# Fitting a minibinder to an RraA family protein

This site on an RraA family protein from Aliarcobacter butzleri posed a problem of mixed chemistry. Hydrophobic side chains lay among polar residues and exposed stretches of backbone, so a binder had to cover greasy surface without stranding groups that needed hydrogen bonds. All complexes described here were modelled, and all binding outcomes were predicted from them rather than measured.

Target sequence: MVTLKLDKSNWQLLEILRDEDGEGKIVVVDNSEEFFGVVGDKLMTFAKNNNWKAIILNGYVRDIDETKNIDVGLFAIGTCPLRNFEKTESFRDVKLNFGGVTFNSGDYLYADNDGVIVSKDKLL

Starting binder, 80 residues: GSARAARRRYPVTILGRRFELVAREDSRAEHARLIRELIREVADVEAEEGPDPNVRLARIPAIWNAPVADDPPFEVVERQ

The two are predicted to dock like this:
């Protein structure tokens, strides 16, 4: 599990998905529910090409007509076509709190089309 | 059981409640079904008795890509 805290824009998320080997990993992203689409078809294509399993986002996505056919899990609170291009500060490998749970490096995550659970222990 | 029970059984404890996920076969589709069953059991216990501090249901909407292949991407492997 890779954790990432964003502030409206997605520069470090792009770099992670594009430049790192995602094999066996997910990215958990907290954008504080800001009304900006931070994941679209480009980032999902990077995620697929680098074998990322899923993106779990406290925020918004776009290009859903394209991304629904990309074989990477995508969880978000909704869609928003607006982007932010500011070079904002972001923080990787930090504890995240959203969706009523805490996400820590080393936790186990299980997801299907209905939801996400987070476990300290391996269950499956 | 008649099958390889140790390979087919996943004992799970949530808030002291014990249950067991049982694989019907050794396949990717069956593992996806077990994950779906696990999520339902966690959600049901949380609704009845409250959250387990070690196994939590995240309150986020799901946008799950239906791949061209048969199964969703679901195997989140522990890191570290």
């Amino acid at each position: 599990m890779v954790t990432l805290k964003l502030d409206k824009s997605n520069w470090q998320l792009l770099e992670i998905l594009r430049d790192e080997d995602g094999e066996g990993k997910i990215v958990v992203v907290d954008n504080s529910e800001e009304f900006f689409g931070v994941v679209g078809d480009k980032l999902m294509t990077f995620a697929k090409n680098n074998n990322w399993k899923a993106i779990i986002l406290n925020g918004y996505v776009r290009d859903i007509d394209e991304t629904k056919n990309i074989d990477v899990g995508l969880f978000a609170i909704g869609t928003c076509p607006l982007r932010n291009f500011e070079k904002t500060e972001s923080f990787r490998d930090v504890k995240l709190n959203f969706g009523g749970v805490t996400f820590n490096s080393g936790d186990y995550l299980y997801a299907d089309n209905d939801g996400v659970i987070v476990s300290k222990d391996k269950l499956l | 059981g008649s099958a390889r029970a140790a390979r087919r059984r996943y004992p799970v404890t949530i808030l002291g409640r014990r249950f067991e996920l049982v694989a019907r076969e050794d396949s990717r589709a069956e593992h996806a079904r077990l994950i779906r069953e696990l999520i339902r059991e966690v959600a049901d216990v949380e609704a009845e008795e409250g959250p387990d501090p070690n196994v939590r249901l995240a309150r986020i909407p799901a946008i799950w890509n239906a791949p061209v292949a048969d199964d969703p991407p679901f195997e989140v492997v522990e890191r570290q």

At the start, the binder's first helix rested on target Tyr110, Ile117, Leu123 and Leu124. Its third strand paired with the backbone of target Val118, and the following loop ran past target Val116 toward Leu74, Phe75 and Ala76. Each candidate carried two mutations, made on the best design so far, called the working design.

## The first helix and the long loop

The candidate under evaluation was I39L with R59L, and it was predicted to bind about as tightly as the starting design. In the binder's helix, Leu39 kept target Ile117 but traded Ala111 and Asp112 for Asp114 and Gly115. In the loop, binder Leu59 stopped packing on target Gly99 yet kept the backbone hydrogen bond to it, which needs no particular side chain. Binder Leu57 and Pro61 lost packing, while binder Phe74 reached target Lys53. The starting design stayed in place.

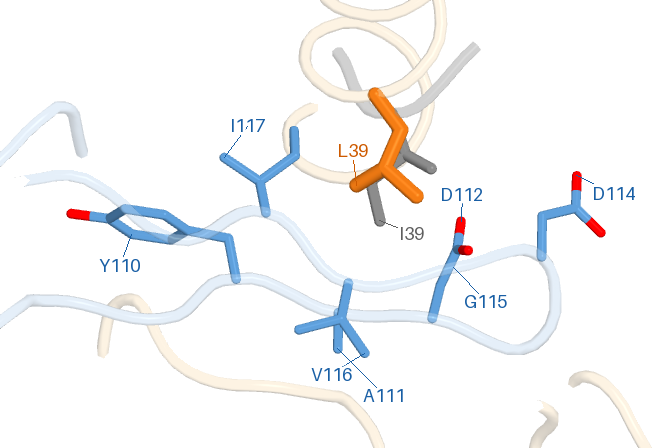
I39L near target Ala111, Asp112, Asp114, Gly115 and Ile117, with the old side chain gray, the new one orange and target residues blue. Each close-up shows one of several predicted models, with close polar atoms joined by dashes; the text follows the consensus of the predictions, so the two can differ.

In a word, the prediction for A69S with P72D was better. Neither loop position had touched the target steadily. Afterward, binder Ser69 grazed target Asn113, binder Asp72 remained out of contact, and binder His31 settled against target Leu124. Polar residues may have suited an exposed loop, but the contacts explained little. Both mutations entered the working design.

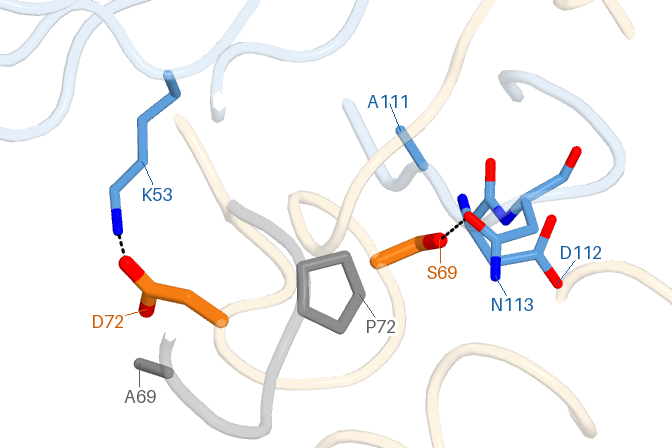
A69S and P72D with target Lys53, Ala111, Asp112 and Asn113, the old binder laid onto the new pose.

The L57W and S69R candidate showed reduced predicted binding. On the third strand, binder Trp57 packed on target Ile117 just as leucine had, so the larger ring found no new partner. Binder Arg69 lost serine's light touch on target Asn113. Either mutation could have been responsible, and neither was kept.

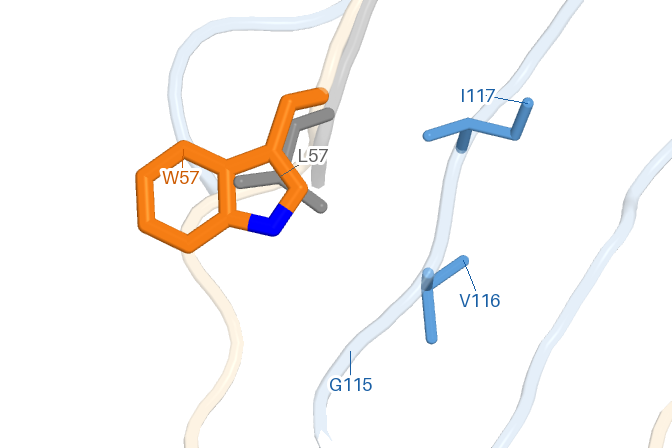
L57W beside target Gly115, Val116 and Ile117.

For I35M with Q80D, the predicted outcome was a binder likely looser than the working design. Binder Met35, in the first helix, covered target Tyr110 and Leu124 as isoleucine had, and the binder's terminal residue stayed clear of the target. The contacts offered no explanation, although a flexible methionine may cost more to hold still.

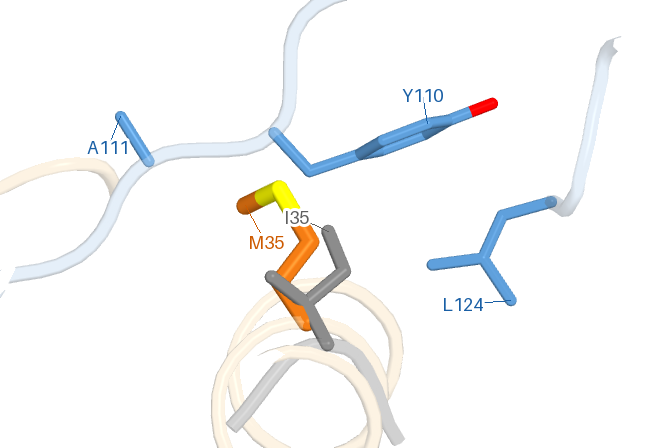
I35M beside target Tyr110, Ala111 and Leu124.

## The third strand and the chain beyond it

L57N with D72E was evaluated next and was predicted to bind more loosely than the working design. Where leucine had packed on target Ile117, polar binder Asn57 only skimmed that residue, Gly99, Val101 and Val116. Binder Glu72 brought its negative charge near target Asp71, and binder His31 left target Leu124. Poorer hydrophobic cover and charge repulsion were both plausible causes, despite added packing by binder Ile63.

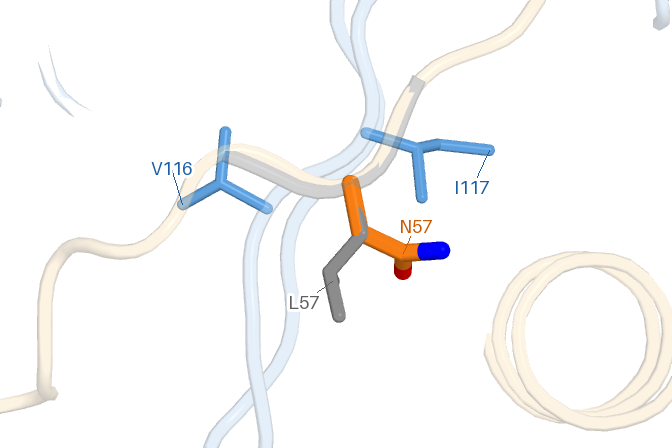
L57N beside target Val116 and Ile117.

The short verdict on L57M with P61Y was far worse predicted binding. Binder Leu57 had rested on target Ile117, and binder Pro61 on target Ile77. The candidate could not be placed on the target with confidence, so its contacts could not be interpreted. Losing proline's rigidity may have unsettled the loop, but that was conjecture.

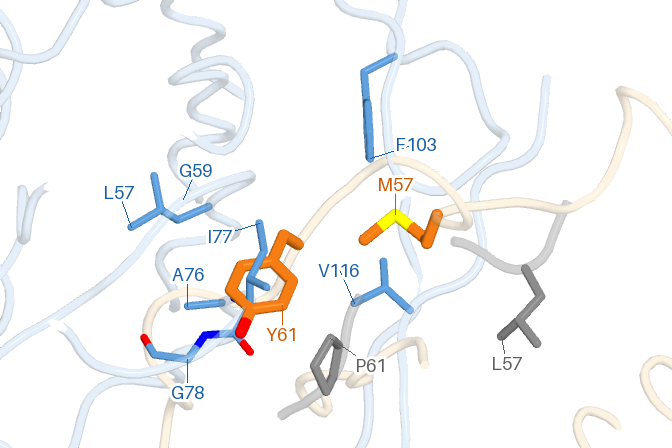
L57M and P61Y near target Ala76, Ile77, Gly78 and Val116, the variant laid onto the earlier design's pose.

The R59I and V77A candidate showed weaker modelled binding. Binder Ile59 kept the backbone hydrogen bond to target Gly99 but lost the packing there, as leucine had earlier without a net penalty. In the binder's second helix, Val77 had brushed target Tyr108, whereas Ala77 brushed target Gly24. These small differences did not account for the decline.

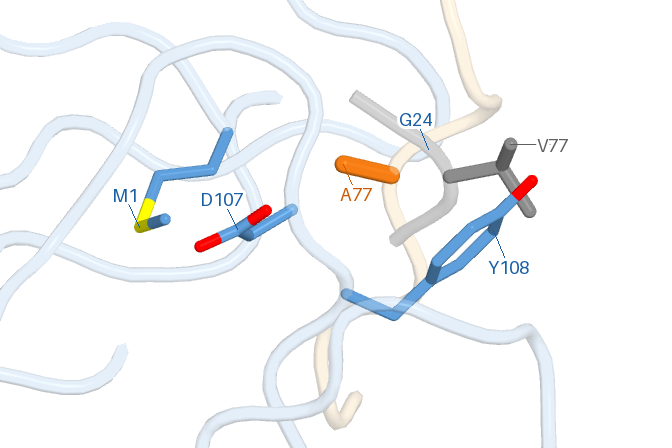
V77A with target Met1, Gly24, Asp107 and Tyr108.

## The loop beside target Leu74, and the helix and strand before it

W64N with F74D came out as likely tighter than the working design in the prediction. Binder Trp64 had offered only a backbone hydrogen bond to target Leu74. Asn64 kept it, packed on target Lys68 and Leu74, and hydrogen-bonded to the backbone of target Thr67, Ile70 and Val72. A small amide can both donate and accept hydrogen bonds, which plausibly suited this turn of exposed backbone.

Binder Phe74, in the second helix, had packed on target Ile26, Lys53, Ala54 and Ala111, while Asp74 made no lasting contact. The pose shifted, binder Ile63 gained packing on target Leu74, and the backbone of binder Ala66 bonded to target Asn113. Neither mutation could take sole credit, and both joined the working design.

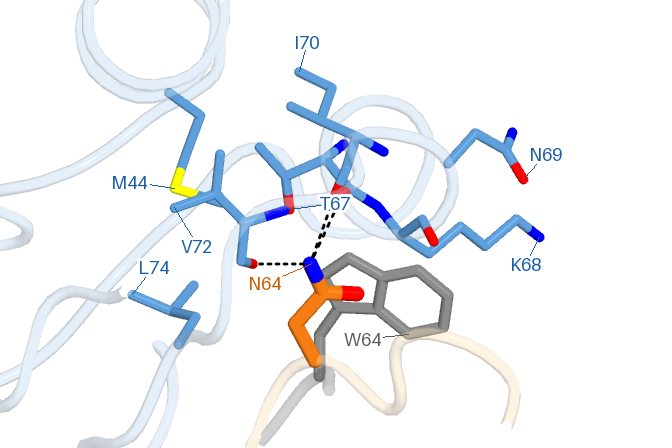
W64N among target Thr67, Lys68, Ile70, Val72 and Leu74.

Evaluation of I39L with N64E predicted a looser binder than the new working design. Binder Leu39 again moved toward target Asp114 and Gly115, and binder Arg36 formed a salt bridge with target Asp112. Binder Glu64 bonded to target Thr67 and the Lys68 backbone, but lost asparagine's bonds to target Ile70, Val72 and Leu74. Since I39L had appeared in a neutral pair, suspicion fell on glutamate, whose carboxylate cannot donate to backbone carbonyls.

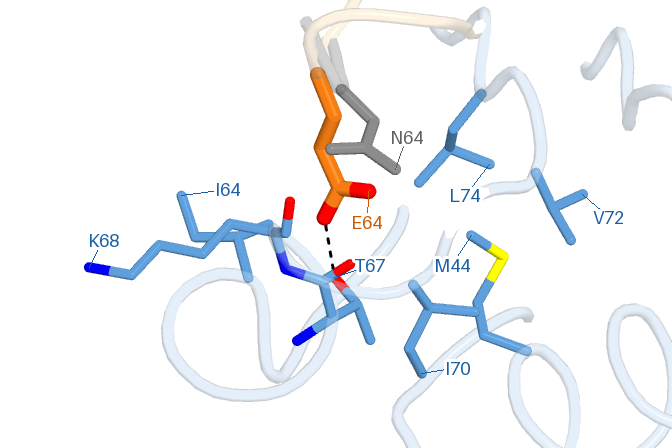
N64E among target Thr67, Lys68, Ile70, Val72 and Leu74.

Summed up, the prediction for I39Y with R56Q was much worse. Binder Tyr39 left target Ala111 and Asp112 and bonded to the Asp114 backbone, while its helix neighbors Arg36 and Val42 lost their packing. On the strand, binder Gln56 kept its contacts with target Val101 and Val118 but bonded to the backbone of Thr102 instead of Gly100. The new hydrogen bonds apparently did not make up for a less well seated helix or the missing arginine.

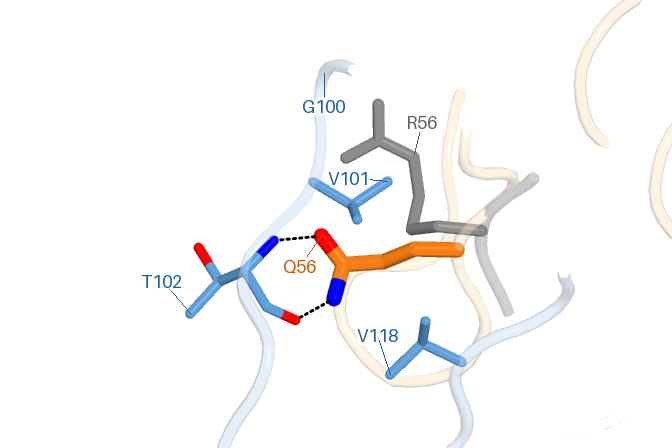
R56Q beside target Gly100, Val101, Thr102 and Val118.

## The loops flanking the third strand

The N54D and I60L candidate showed sharply reduced predicted binding. Binder Asp54 preserved asparagine's backbone hydrogen bond with target Lys120. Binder Leu60 packed on target Phe98 and Val116, whereas isoleucine had lain on Phe75 and Ala76, and binder Ala66 lost its bond to target Asn113. Moving the side chain's branch point may have displaced the loop, though the new charge at binder position 54 could not be excluded.

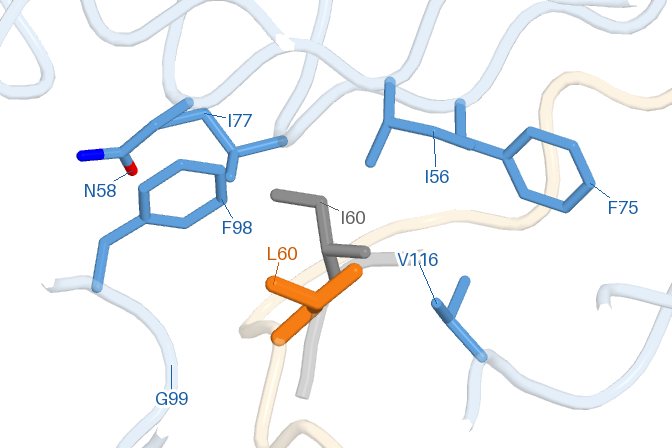
I60L among target Ile56, Phe75, Phe98 and Val116.

R56A with P61L was predicted to give a binder likely looser than the working design. Binder Ala56 still touched target Val101 and paired with Val118, but a methyl group could not replace arginine's hydrogen bond to the target Gly100 backbone. Binder Leu61 retained proline's backbone bond with target Ala76. The lost arginine bond, also absent with glutamine, was one possible cause, and a floppier loop was another.

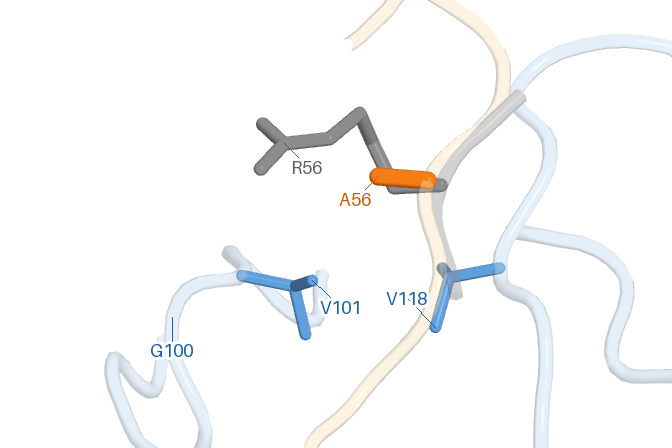
R56A beside target Gly100, Val101 and Val118.

When A62V with A66E was evaluated, the modelled binder was far looser than the working design. Binder Val62 packed on target Phe75, as alanine had. Binder Glu66 only grazed target Ala111 and Asn113, losing the backbone hydrogen bond to the latter. Between the two mutations, binder Asn64 lost its bond to target Val72 and its packing on Leu74, suggesting that the extra bulk had disturbed the loop.

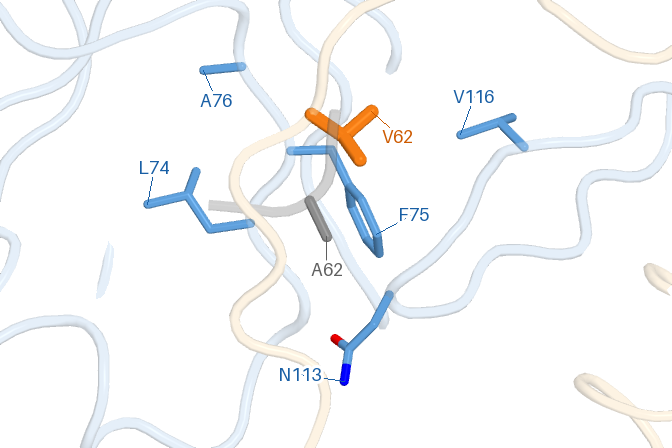
A62V near target Leu74, Phe75, Ala76, Asn113 and Val116.

One word covered the prediction for I63T with N64S: worse. Binder Ile63 had packed on target Val61, Ile64, Leu74, Ala76 and Gly78, whereas Thr63 made only a hydrogen bond to the Ala76 backbone. Binder Ser64 gave up asparagine's network and just skimmed target Ile64. The pose shifted, and the loop's backbone bonds with target Leu74 and Asn113 disappeared. Threonine seemed too polar for its patch and serine too short for its turn, but their effects could not be separated.

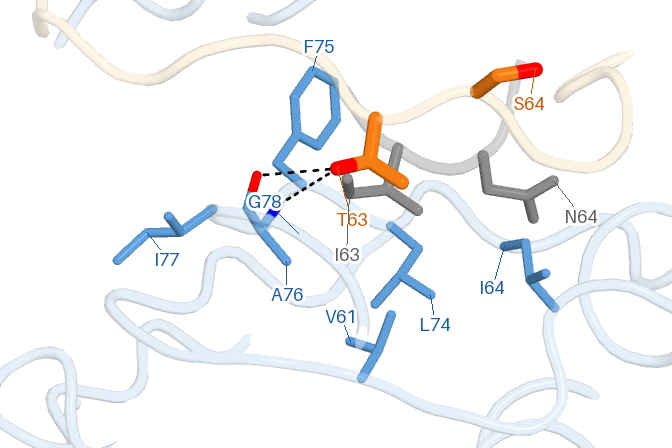
I63T and N64S among target Val61, Ile64, Leu74, Ala76 and Gly78.

## The target's terminal leucine and central strands

The Y10W and L34F candidate showed greatly reduced predicted binding. Binder Trp10, on the first strand, and binder Phe34, on the first helix, both packed on target Leu124, like the residues they replaced. The contacts did not explain so large a drop. Two bulkier rings may have crowded each other around one leucine.

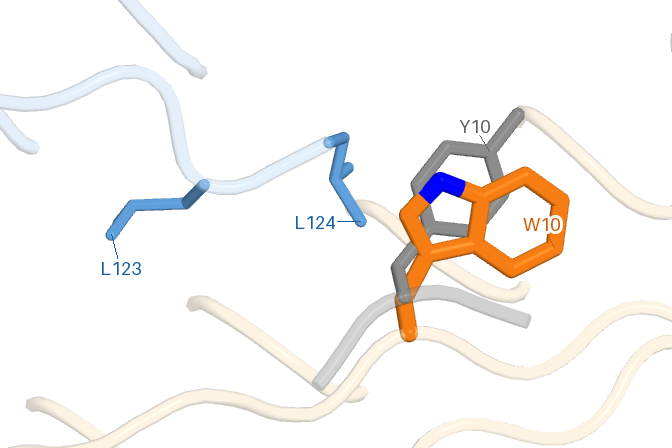
Y10W beside target Leu123 and Leu124.

For A62V with I63V, the prediction read likely looser than the working design. Binder Val62 kept target Phe75 and added Asn113 and Asp114. Binder Val63 held its backbone bond with target Leu74 but, being one carbon shorter than isoleucine, no longer reached target Ile64 or Gly78. An underfilled hydrophobic patch was a reasonable inference, although A62V had now appeared in two weaker candidates.

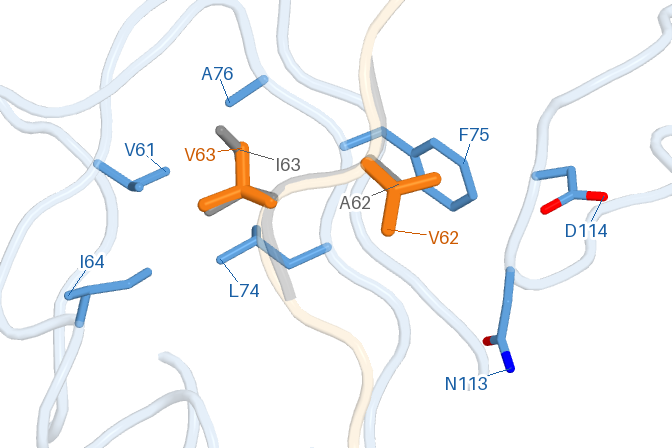
I63V and A62V with target Val61, Ile64, Leu74, Phe75, Asn113 and Asp114.

A58F with V68M was evaluated and gave a looser predicted binder than the working design. Binder Ala58 had packed on target Val101 and bonded to the Val116 backbone. Phe58 kept both and spread onto target Ile56, Phe98, Gly99, Phe103 and Val116, but neighboring binder Arg59 lost its hold on target Gly99. Binder Met68 lost valine's faint contact with target Asn113. The ring may have gained its packing by prying the adjacent backbone away.

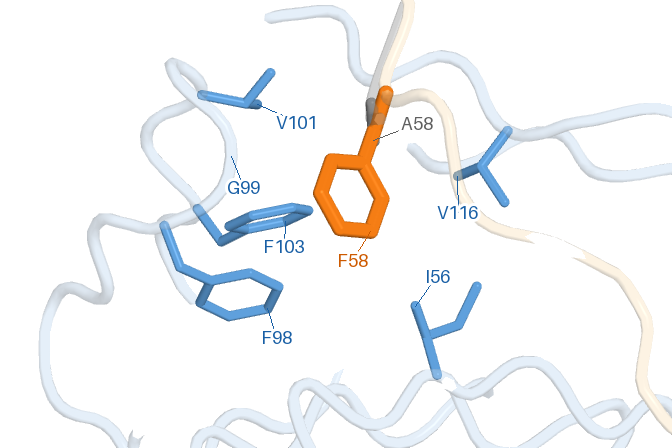
A58F among target Ile56, Phe98, Gly99, Val101, Phe103 and Val116.

Put briefly, I39W with P53F was predicted to be far worse. Binder Trp39 left target Ala111 and Asp112 for Asp114, Gly115 and Val116, while keeping Ile117. Binder Phe53 lost proline's slight contact with target Lys120. The pose moved, and although binder Arg28 gained a salt bridge with target Asp71, binder Leu34 and Arg36 lost packing and binder Arg56 lost its bond to target Gly100. As with tyrosine, a large ring at binder position 39 seemed to unseat the helix.

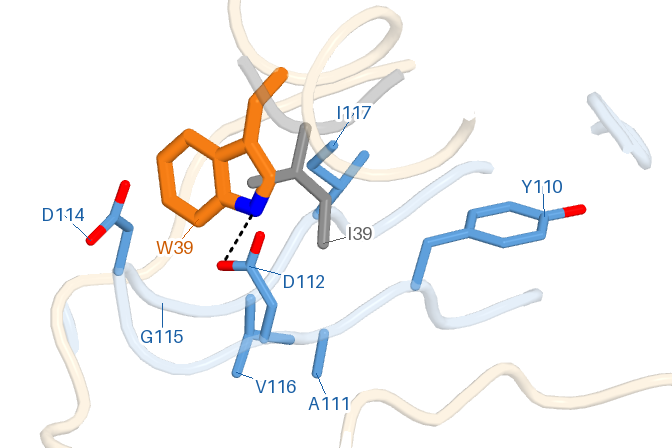
I39W among target Ala111, Asp112, Asp114, Gly115, Val116 and Ile117.

## What the target wanted from a binder

The best design carried W64N, A69S, P72D and F74D. It was predicted to bind far better than the start, and its interface was modelled with confidence.

Final binder: GSARAARRRYPVTILGRRFELVAREDSRAEHARLIRELIREVADVEAEEGPDPNVRLARIPAINNAPVSDDDPDEVVERQ

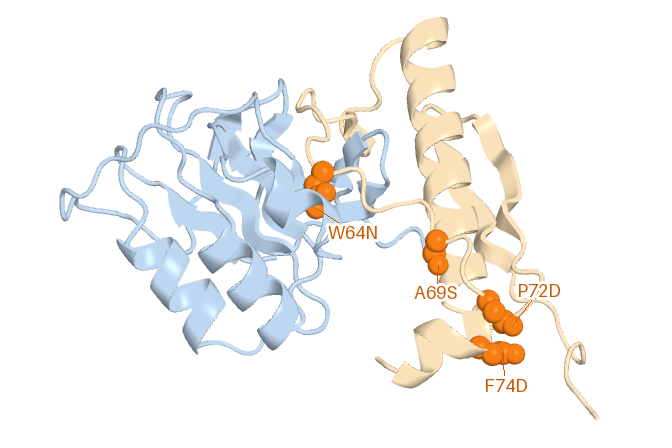
The whole final complex, with the target pale blue, the binder pale orange and side chains that differ from the start as orange spheres.

Because mutations came in pairs, preferences at single positions remained inferences. The predictions favored aliphatic side chains at binder positions 34, 35, 38, 39 and 42, which with binder Tyr10 covered target Tyr110, Ile117, Leu123 and Leu124. They also favored an unbroken run of backbone pairing, from binder Asn54, Arg56, Ala58 and Arg59 to target Lys120, Val118, Val116 and Gly99, respectively. Arginine at binder position 56 added a bond to target Gly100, and leucine fared best at binder position 57.

In the binder's loop, the favored pattern was isoleucine at 60 against target Phe75, proline at 61, and small alanines at 58, 62 and 66. Binder position 63 suited a full-length isoleucine for the patch around target Ile64 and Leu74, and binder position 64 suited asparagine for the backbone of target Thr67, Ile70 and Val72. Small polar or acidic residues were acceptable at binder positions 69, 72 and 74, which lay largely off the target.

The predictions argued against larger aromatic rings at binder positions 10, 34, 39, 57 and 58, against glutamate at 64 or 66, and against reaching an acid toward target Asp71. Above all, they discouraged gaining contacts at the expense of the existing backbone hydrogen bonds or the seating of the helix.